# Substitutions in a minibinder against a GntR-type helix-turn-helix protein

The starting design was an 87-residue helical minibinder, set against an HTH gntR-type domain-containing protein from Actinomycetes.

Starting design: SSRRRRRQRRFKRRMIRILRRLMRRAGLPFTPEVEENMEILLEFLLDEPDADPEYYFRFFFKEYGLSEEDLREFMRAYRRLLAELNQ

Target: MVEYRIDRHSGVATYVQIVQQTKQALRLGVLRPGDKLPTAREVVEATAINPNTVLKAYRELERDGLVEARRGLGTFVRRGLSTAPADSPLRSELGAWAVRAHEAGLDREDVAALFTAVLDEHFSTTADRPATATTADQPAPATTAGRPAPATTTDPQAPDPTPQGDPS

Predicted complex (target, then binder):
Amino acid sequence: MVEYRIDRHSGVATYVQIVQQTKQALRLGVLRPGDKLPTAREVVEATAINPNTVLKAYRELERDGLVEARRGLGTFVRRGLSTAPADSPLRSELGAWAVRAHEAGLDREDVAALFTAVLDEHFSTTADRPATATTADQPAPATTAGRPAPATTTDPQAPDPTPQGDPS
Amino acid sequence: SSRRRRRQRRFKRRMIRILRRLMRRAGLPFTPEVEENMEILLEFLLDEPDADPEYYFRFFFKEYGLSEEDLREFMRAYRRLLAELNQ
Repeated sequence: MVEYRIDRHSGVATYVQIVQQTKQALRLGVLRPGDKLPTAREVVEATAINPNTVLKAYRELERDGLVEARRGLGTFVRRGLSTAPADSPLRSELGAWAVRAHEAGLDREDVAALFTAVLDEHFSTTADRPATATTADQPAPATTAGRPAPATTTDPQAPDPTPQGDPS
Repeated sequence: SSRRRRRQRRFKRRMIRILRRLMRRAGLPFTPEVEENMEILLEFLLDEPDADPEYYFRFFFKEYGLSEEDLREFMRAYRRLLAELNQ
């Protein structure tokens, strides 16, 4: 069962934190296709947040195609998802490379810089996709970065409490 | 299933109208965010018939500053309209 850790002082909306941690759990293989997400009540018991914040986060995950509600049973990771990066043979290859990099004397900063350069060579297509970096609406890329680097600031949600004043 | 979906949409619209009336009476702003969050909650409750609706509505009403009296009125309407939906 995924465990959420909520930082009320981060400036990131609580529901966004739940979405981000769920996506990370999927990337790391902690959550797998068919797994059940904790109920809103279970999340409240663990984190003391408003249960309706959990519902909002789960709706966002559903809109992203990652989870589905099953009537009377709860919310589940969709079964048709692609193989998580943690399950890819590429993860094993990356791990073997990391061992060799460490044996060659590269420190963590060296590895990060080298990997960024390799990414820029292979994923920086000349199609000029200037909006590919860090958009909140982008489908989750297959990334196997280990410990979460601090997420680039995705908009945590507009902290604007009234984006519209038009009640229907 | 298509008929059920239409009846559920009508149910949700009616509940949203009641919420808007209660918030207007209380002098509270009824924003698109409030409407969206109530729609999310109503969809969840329709999908989870064993969930206690009052538990979730109480948190919602507290968050937006609605009174216990408003909650009781909303719950009466919810129970009535849900019974109509399930006929």

The binder's second helix laid Ile40 and Phe44 against the target helix carrying Leu55, Lys56 and Arg59, while its Glu36 and Glu43 paired with target Arg63 and Arg59. Binder Asp47 and Glu48 held the backbone around target Gly72, and the third helix gathered Tyr55, Tyr56 and Phe59 around target Pro51. All structures and binding effects here were computed from models, not measured.

## Glutamine in place of Glu63

With glutamine in place of Glu63, the predicted grip neither tightened nor loosened. Both side chains hydrogen-bonded from the third helix to target Asn50, suggesting that this contact needed no charge. The starting design remained the running best.

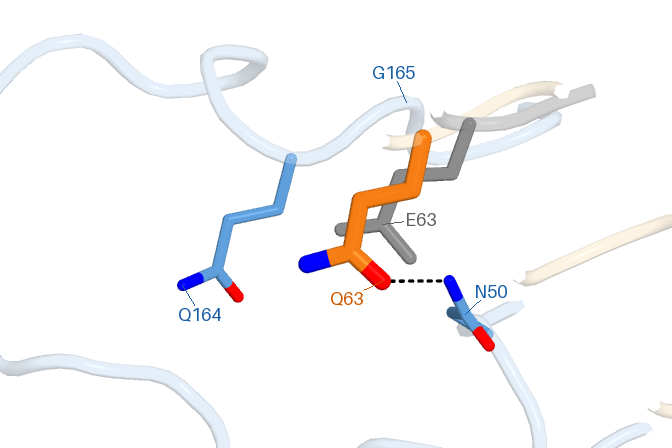
Glutamine (orange) in place of Glu63 (gray), with target Asn50, Gln164 and Gly165 in blue. Throughout, dashed lines are the polar contacts of just the one model drawn; some don't hold up in repeat predictions, and the text doesn't count them.

## Phenylalanine in place of Glu33

The variant with phenylalanine in place of Glu33 was dropped, as it was predicted to bind worse. The second-helix glutamate had grazed target Lys56, whereas the ring found no lasting partner and the binder shifted. Losing an acid near that lysine may have mattered.

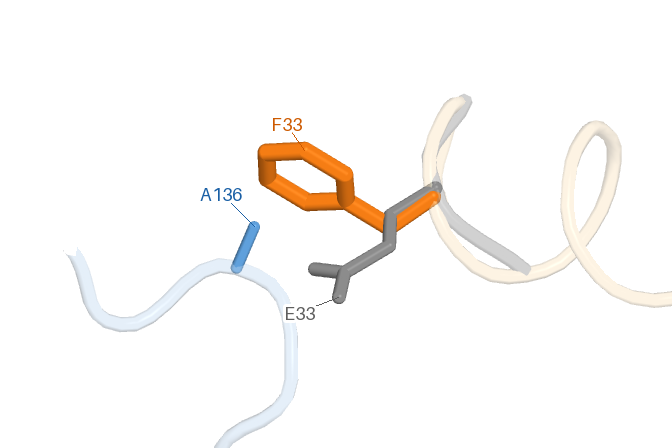
Phenylalanine in place of Glu33, with target Ala136 and the old binder overlaid on the new pose.

## Glycine in place of Tyr55

Glycine in place of Tyr55 was predicted to be highly detrimental and was discarded. The tyrosine had rested against target Arg41 and Pro51. Glycine removed that surface and may have destabilized the third helix, but the variant could not be placed reliably, leaving its contacts uncertain.

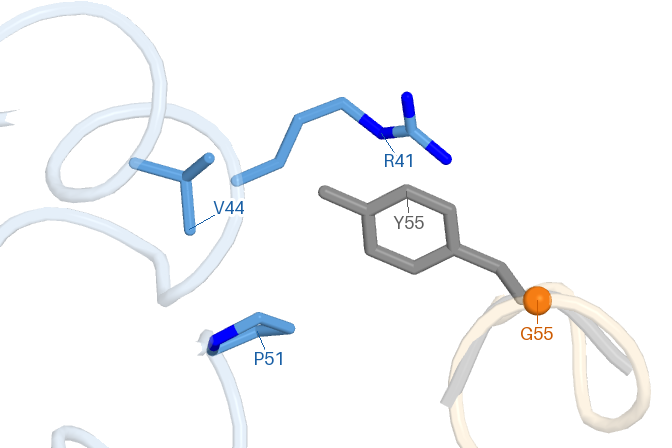
Glycine in place of Tyr55, overlaid on the earlier pose, with target Arg41, Val44 and Pro51.

## Histidine in place of Phe44

Histidine in place of Phe44 made the modelled interaction stronger, and this variant became the running best. The smaller, more polar ring still lay against target Leu55. Binder Leu41 gained contact with target Asn52, while binder Glu43 lost its salt bridge to Arg59, a trade that did not clearly explain the gain.

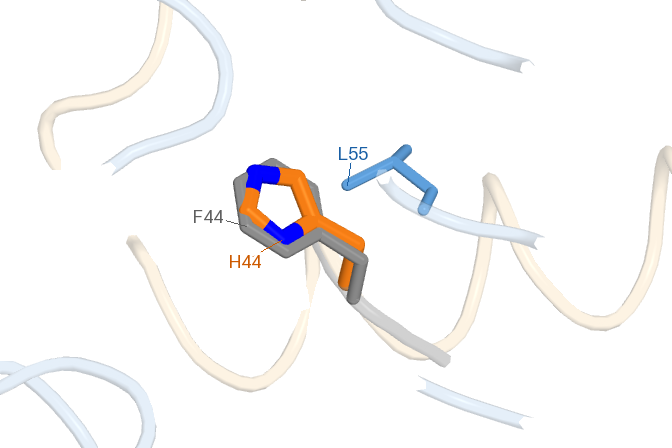
Histidine in place of Phe44, with target Leu55.

## Isoleucine in place of Leu41

Computationally, the binder carrying isoleucine in place of Leu41 bound more favorably than the running best, and the substitution was kept alongside His44. Both residues touched target Asn52, but isoleucine's branching near the backbone may have reseated the second helix. Binder Glu43 regained target Arg59 and binder Asp47 reached Ala69, although binder Asn37 lost its hydrogen bond to Lys56.

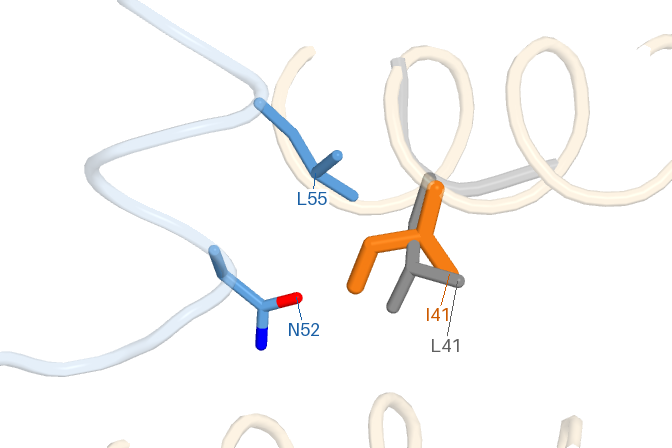
Isoleucine in place of Leu41, with target Asn52 and Leu55 and the old binder overlaid on the new pose.

## Glutamate in place of Pro49

Swapping in glutamate in place of Pro49 left a weaker predicted binder, so proline stayed. This loop residue had leaned on target Arg71, whereas glutamate made no stable contact despite its complementary charge. The binder moved, losing the Arg59 salt bridge and the Ala69 contact. Proline's rigidity may have helped position the loop.

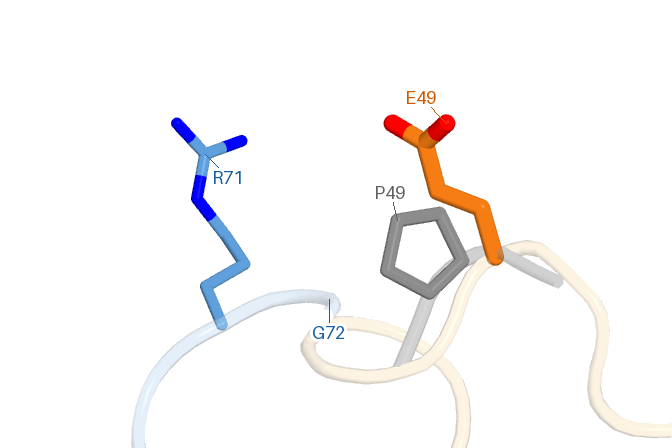
Glutamate in place of Pro49, with target Arg71 and Gly72.

## Glutamine in place of Ile40 and phenylalanine in place of Asp47

With glutamine in place of Ile40 and phenylalanine in place of Asp47, the predicted grip loosened sharply, and neither was kept. Isoleucine had spanned target Leu55, Lys56 and Arg59; glutamine reached only Lys56. Phenylalanine covered target Ala69, Arg70 and Arg71 but lost the backbone hydrogen bond to Gly72, and binder Glu48 switched its bond from Gly74 to Gly72. Either substitution could have been responsible.

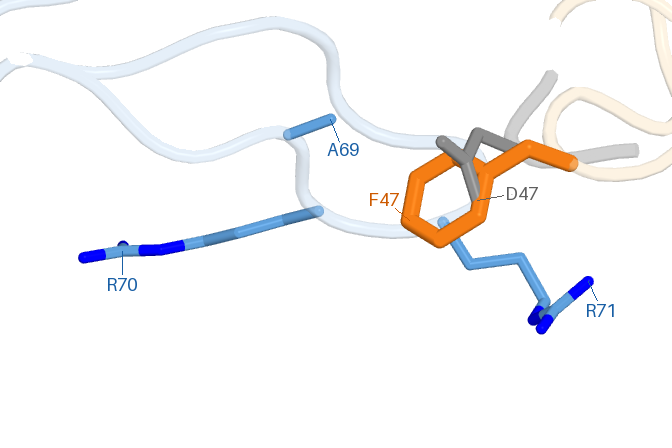
Phenylalanine in place of Asp47, with target Ala69, Arg70 and Arg71.

## Phenylalanine in place of His44

The variant with phenylalanine in place of His44 brought no predicted gain or loss, so histidine stayed. The pose moved, but either ring met target Leu55. Histidine's earlier advantage apparently depended on its surroundings, since it was no longer evident with Ile41 in the binder.

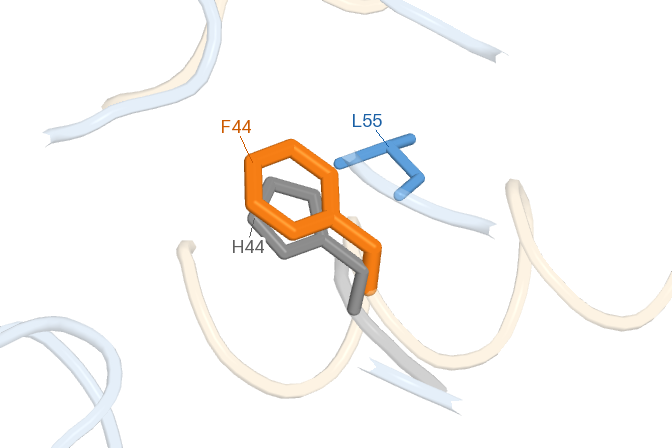
Phenylalanine in place of His44, with target Leu55.

## Phenylalanine in place of Leu46 and aspartate in place of Glu63

Phenylalanine in place of Leu46 with aspartate in place of Glu63 was predicted to be neutral, and the pair was set aside. Leucine had only brushed target Arg71, while phenylalanine hydrogen-bonded to it through the backbone. The shorter acid still reached target Asn50. Binder Glu43 lost its salt bridge to Arg59, possibly offsetting any benefit.

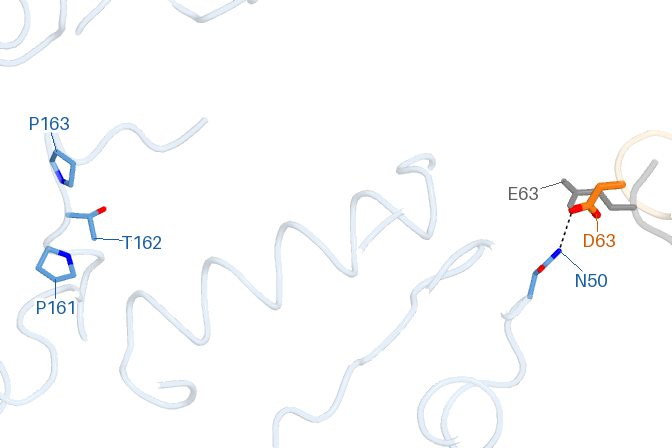
Aspartate in place of Glu63, with target Asn50, Pro161, Thr162 and Pro163.

## Glutamine in place of Glu36

Glutamine in place of Glu36 made the computed interaction neither stronger nor weaker and was not retained. In the running best, this second-helix glutamate only skimmed target Pro150, and glutamine had no consistent partner. There was apparently little to lose in that pose.

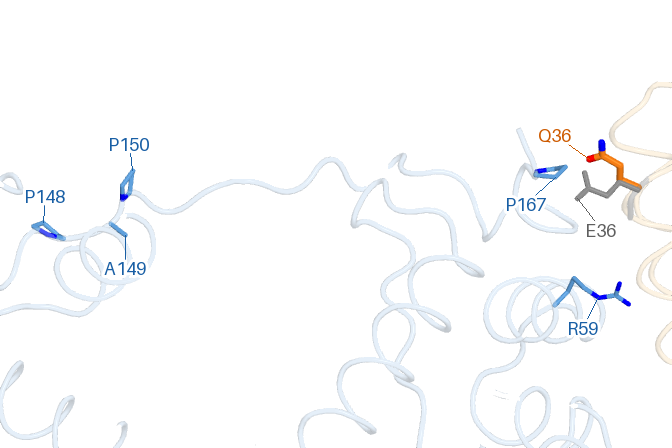
Glutamine in place of Glu36, with target residues including Arg59 and Pro150.

## Valine in place of Ile41 and tryptophan in place of Leu46

Computationally, the binder with valine in place of Ile41 and tryptophan in place of Leu46 bound comparably to the running best, which stood. Valine, branched like isoleucine, preserved the contact with target Asn52. Tryptophan found no firm hold where leucine had brushed target Arg71, and binder Asp47 slipped off Ala69.

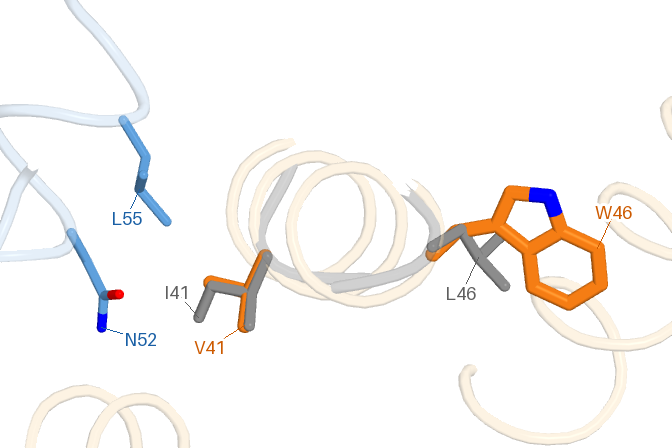
Valine in place of Ile41 and tryptophan in place of Leu46, with target Asn52 and Leu55.

## Aspartate in place of Tyr55

Swapping in aspartate in place of Tyr55 left a far weaker predicted binder, which was discarded. The short acid held neither target Arg41 nor Pro51. As the pose changed, binder Glu33 paired with Lys56 and binder Asp47 left Ala69. Together with the glycine result, this suggested that the site needed a broad packing surface.

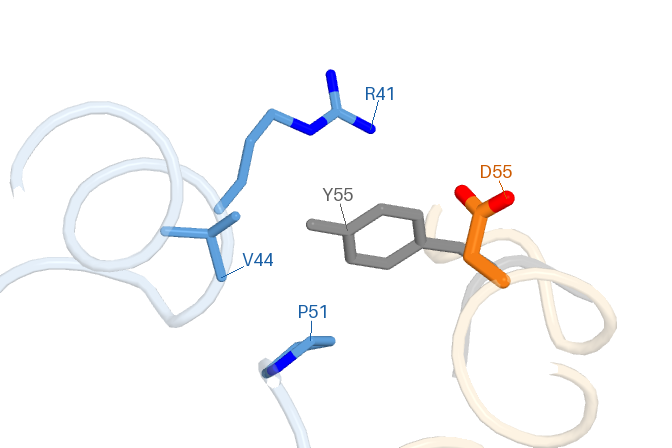
Aspartate in place of Tyr55, with target Arg41, Val44 and Pro51.

## Aspartate in place of Glu43 and methionine in place of Asp47

With aspartate in place of Glu43 and methionine in place of Asp47, the predicted grip tightened, and both entered the running best. Aspartate maintained the salt bridge to target Arg59. Methionine extended the packing from target Ala69 to Arg70 and Arg71 while preserving the backbone bond to Gly72. Its flexible chain plausibly suited the arginines' hydrocarbon stems, though neither substitution was tested alone.

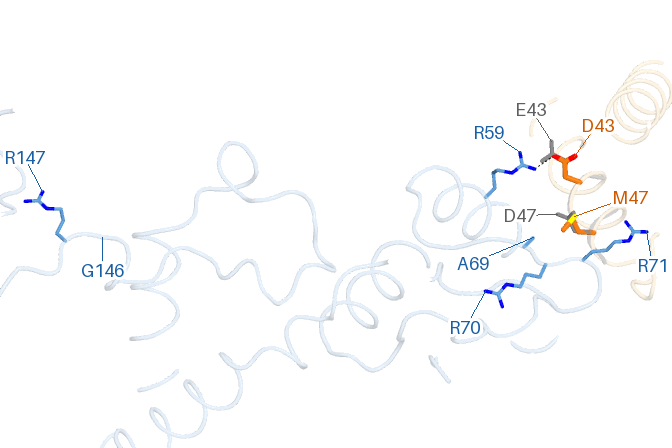
Aspartate in place of Glu43 and methionine in place of Asp47, with target residues including Arg59, Ala69, Arg70 and Arg71.

## Glutamate in place of Gln8 and leucine in place of Met47

The variant with glutamate in place of Gln8 and leucine in place of Met47 showed no computed gain or loss and was left behind. Glutamate gave a previously unengaged first-helix position a salt bridge to target Arg71. Leucine held target Arg71 and Gly72 but gave up Ala69 and Arg70, so the effects may have cancelled.

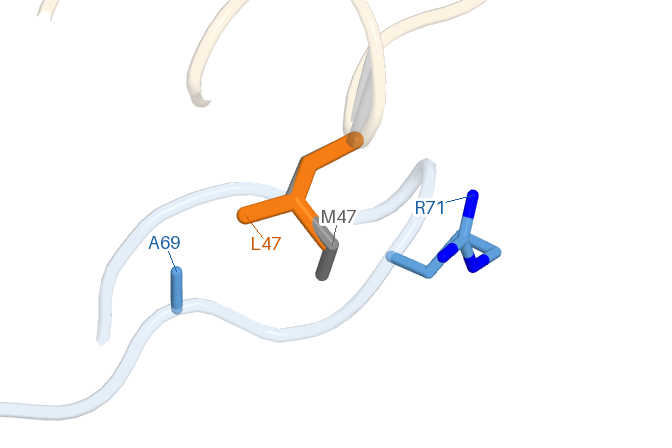
Leucine in place of Met47, with target Ala69 and Arg71 and the old binder overlaid on the new pose.

## Glutamate in place of Ile40

Glutamate in place of Ile40 was predicted to be severely detrimental, so isoleucine stayed. Glutamate lay against target Arg59 and formed a salt bridge with it, but lost Leu55 and Lys56. The charge pair apparently could not replace nonpolar packing in the middle of the interface.

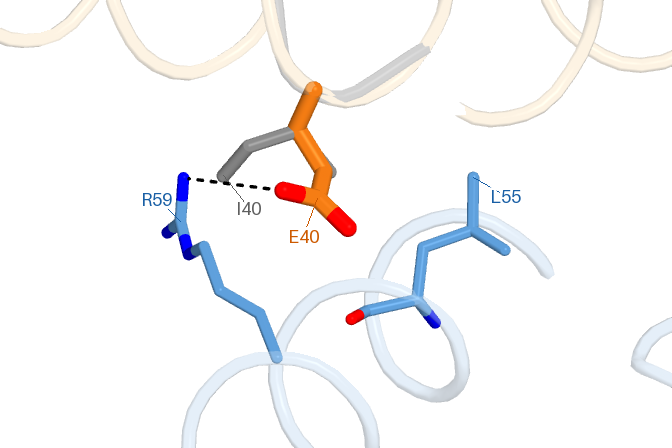
Glutamate in place of Ile40, with target Leu55 and Arg59 and the old binder overlaid on the new pose.

## Asparagine in place of Met47 and methionine in place of Phe59

Asparagine in place of Met47 with methionine in place of Phe59 made the modelled interaction weaker, and both were dropped. The shorter, polar asparagine retained target Arg71 and Gly72 but lost Ala69 and Arg70. Methionine touched target Asn50 and Pro51, as the ring had. The cost could have come from reduced packing at 47, the missing ring at 59, or both.

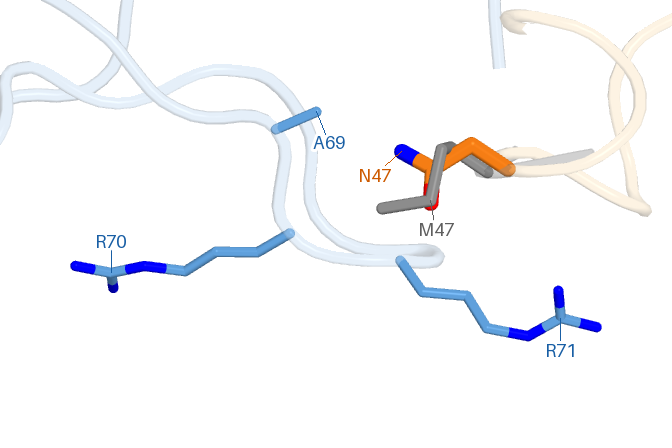
Asparagine in place of Met47, with target Ala69, Arg70 and Arg71.

## The final design and what the predictions favored

The overall best design carried Ile41, Asp43, His44 and Met47. It was predicted to bind far better than the start, with a confidently modelled interface.

Final design: SSRRRRRQRRFKRRMIRILRRLMRRAGLPFTPEVEENMEIILDHLLMEPDADPEYYFRFFFKEYGLSEEDLREFMRAYRRLLAELNQ

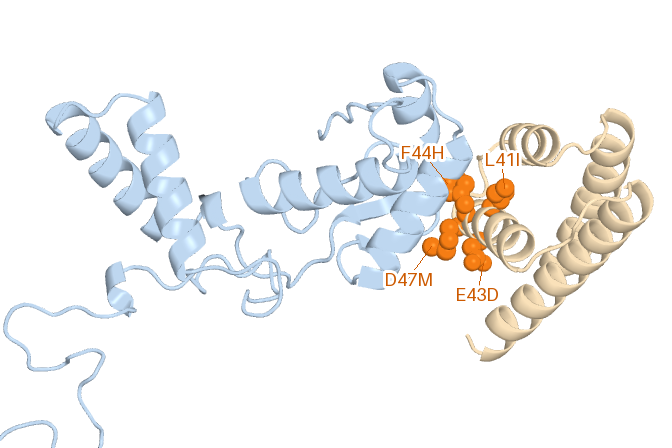
The final complex, with the target in pale blue, the binder in pale orange and the substituted side chains as orange spheres.

The predictions favored a nonpolar binder Ile40 across target Leu55, Lys56 and Arg59, and an aromatic Tyr55 against target Pro51. Binder Tyr56 and Phe59 shared that patch but were never varied alone. Position 41 suited a side chain branched near the backbone, and position 44 accepted histidine or phenylalanine once Ile41 was present. The best combination also had an acid at 43 facing target Arg59 and methionine at 47 along target Ala69 to Arg71, with its backbone bond to Gly72 intact.

Binder positions 36, 46 and 63 appeared tolerant. The predictions argued against glycine or aspartate at 55, polar residues at 40, phenylalanine at 33 and glutamate at 49. Although this target surface was rich in arginine, they did not favor acids introduced at the expense of packing.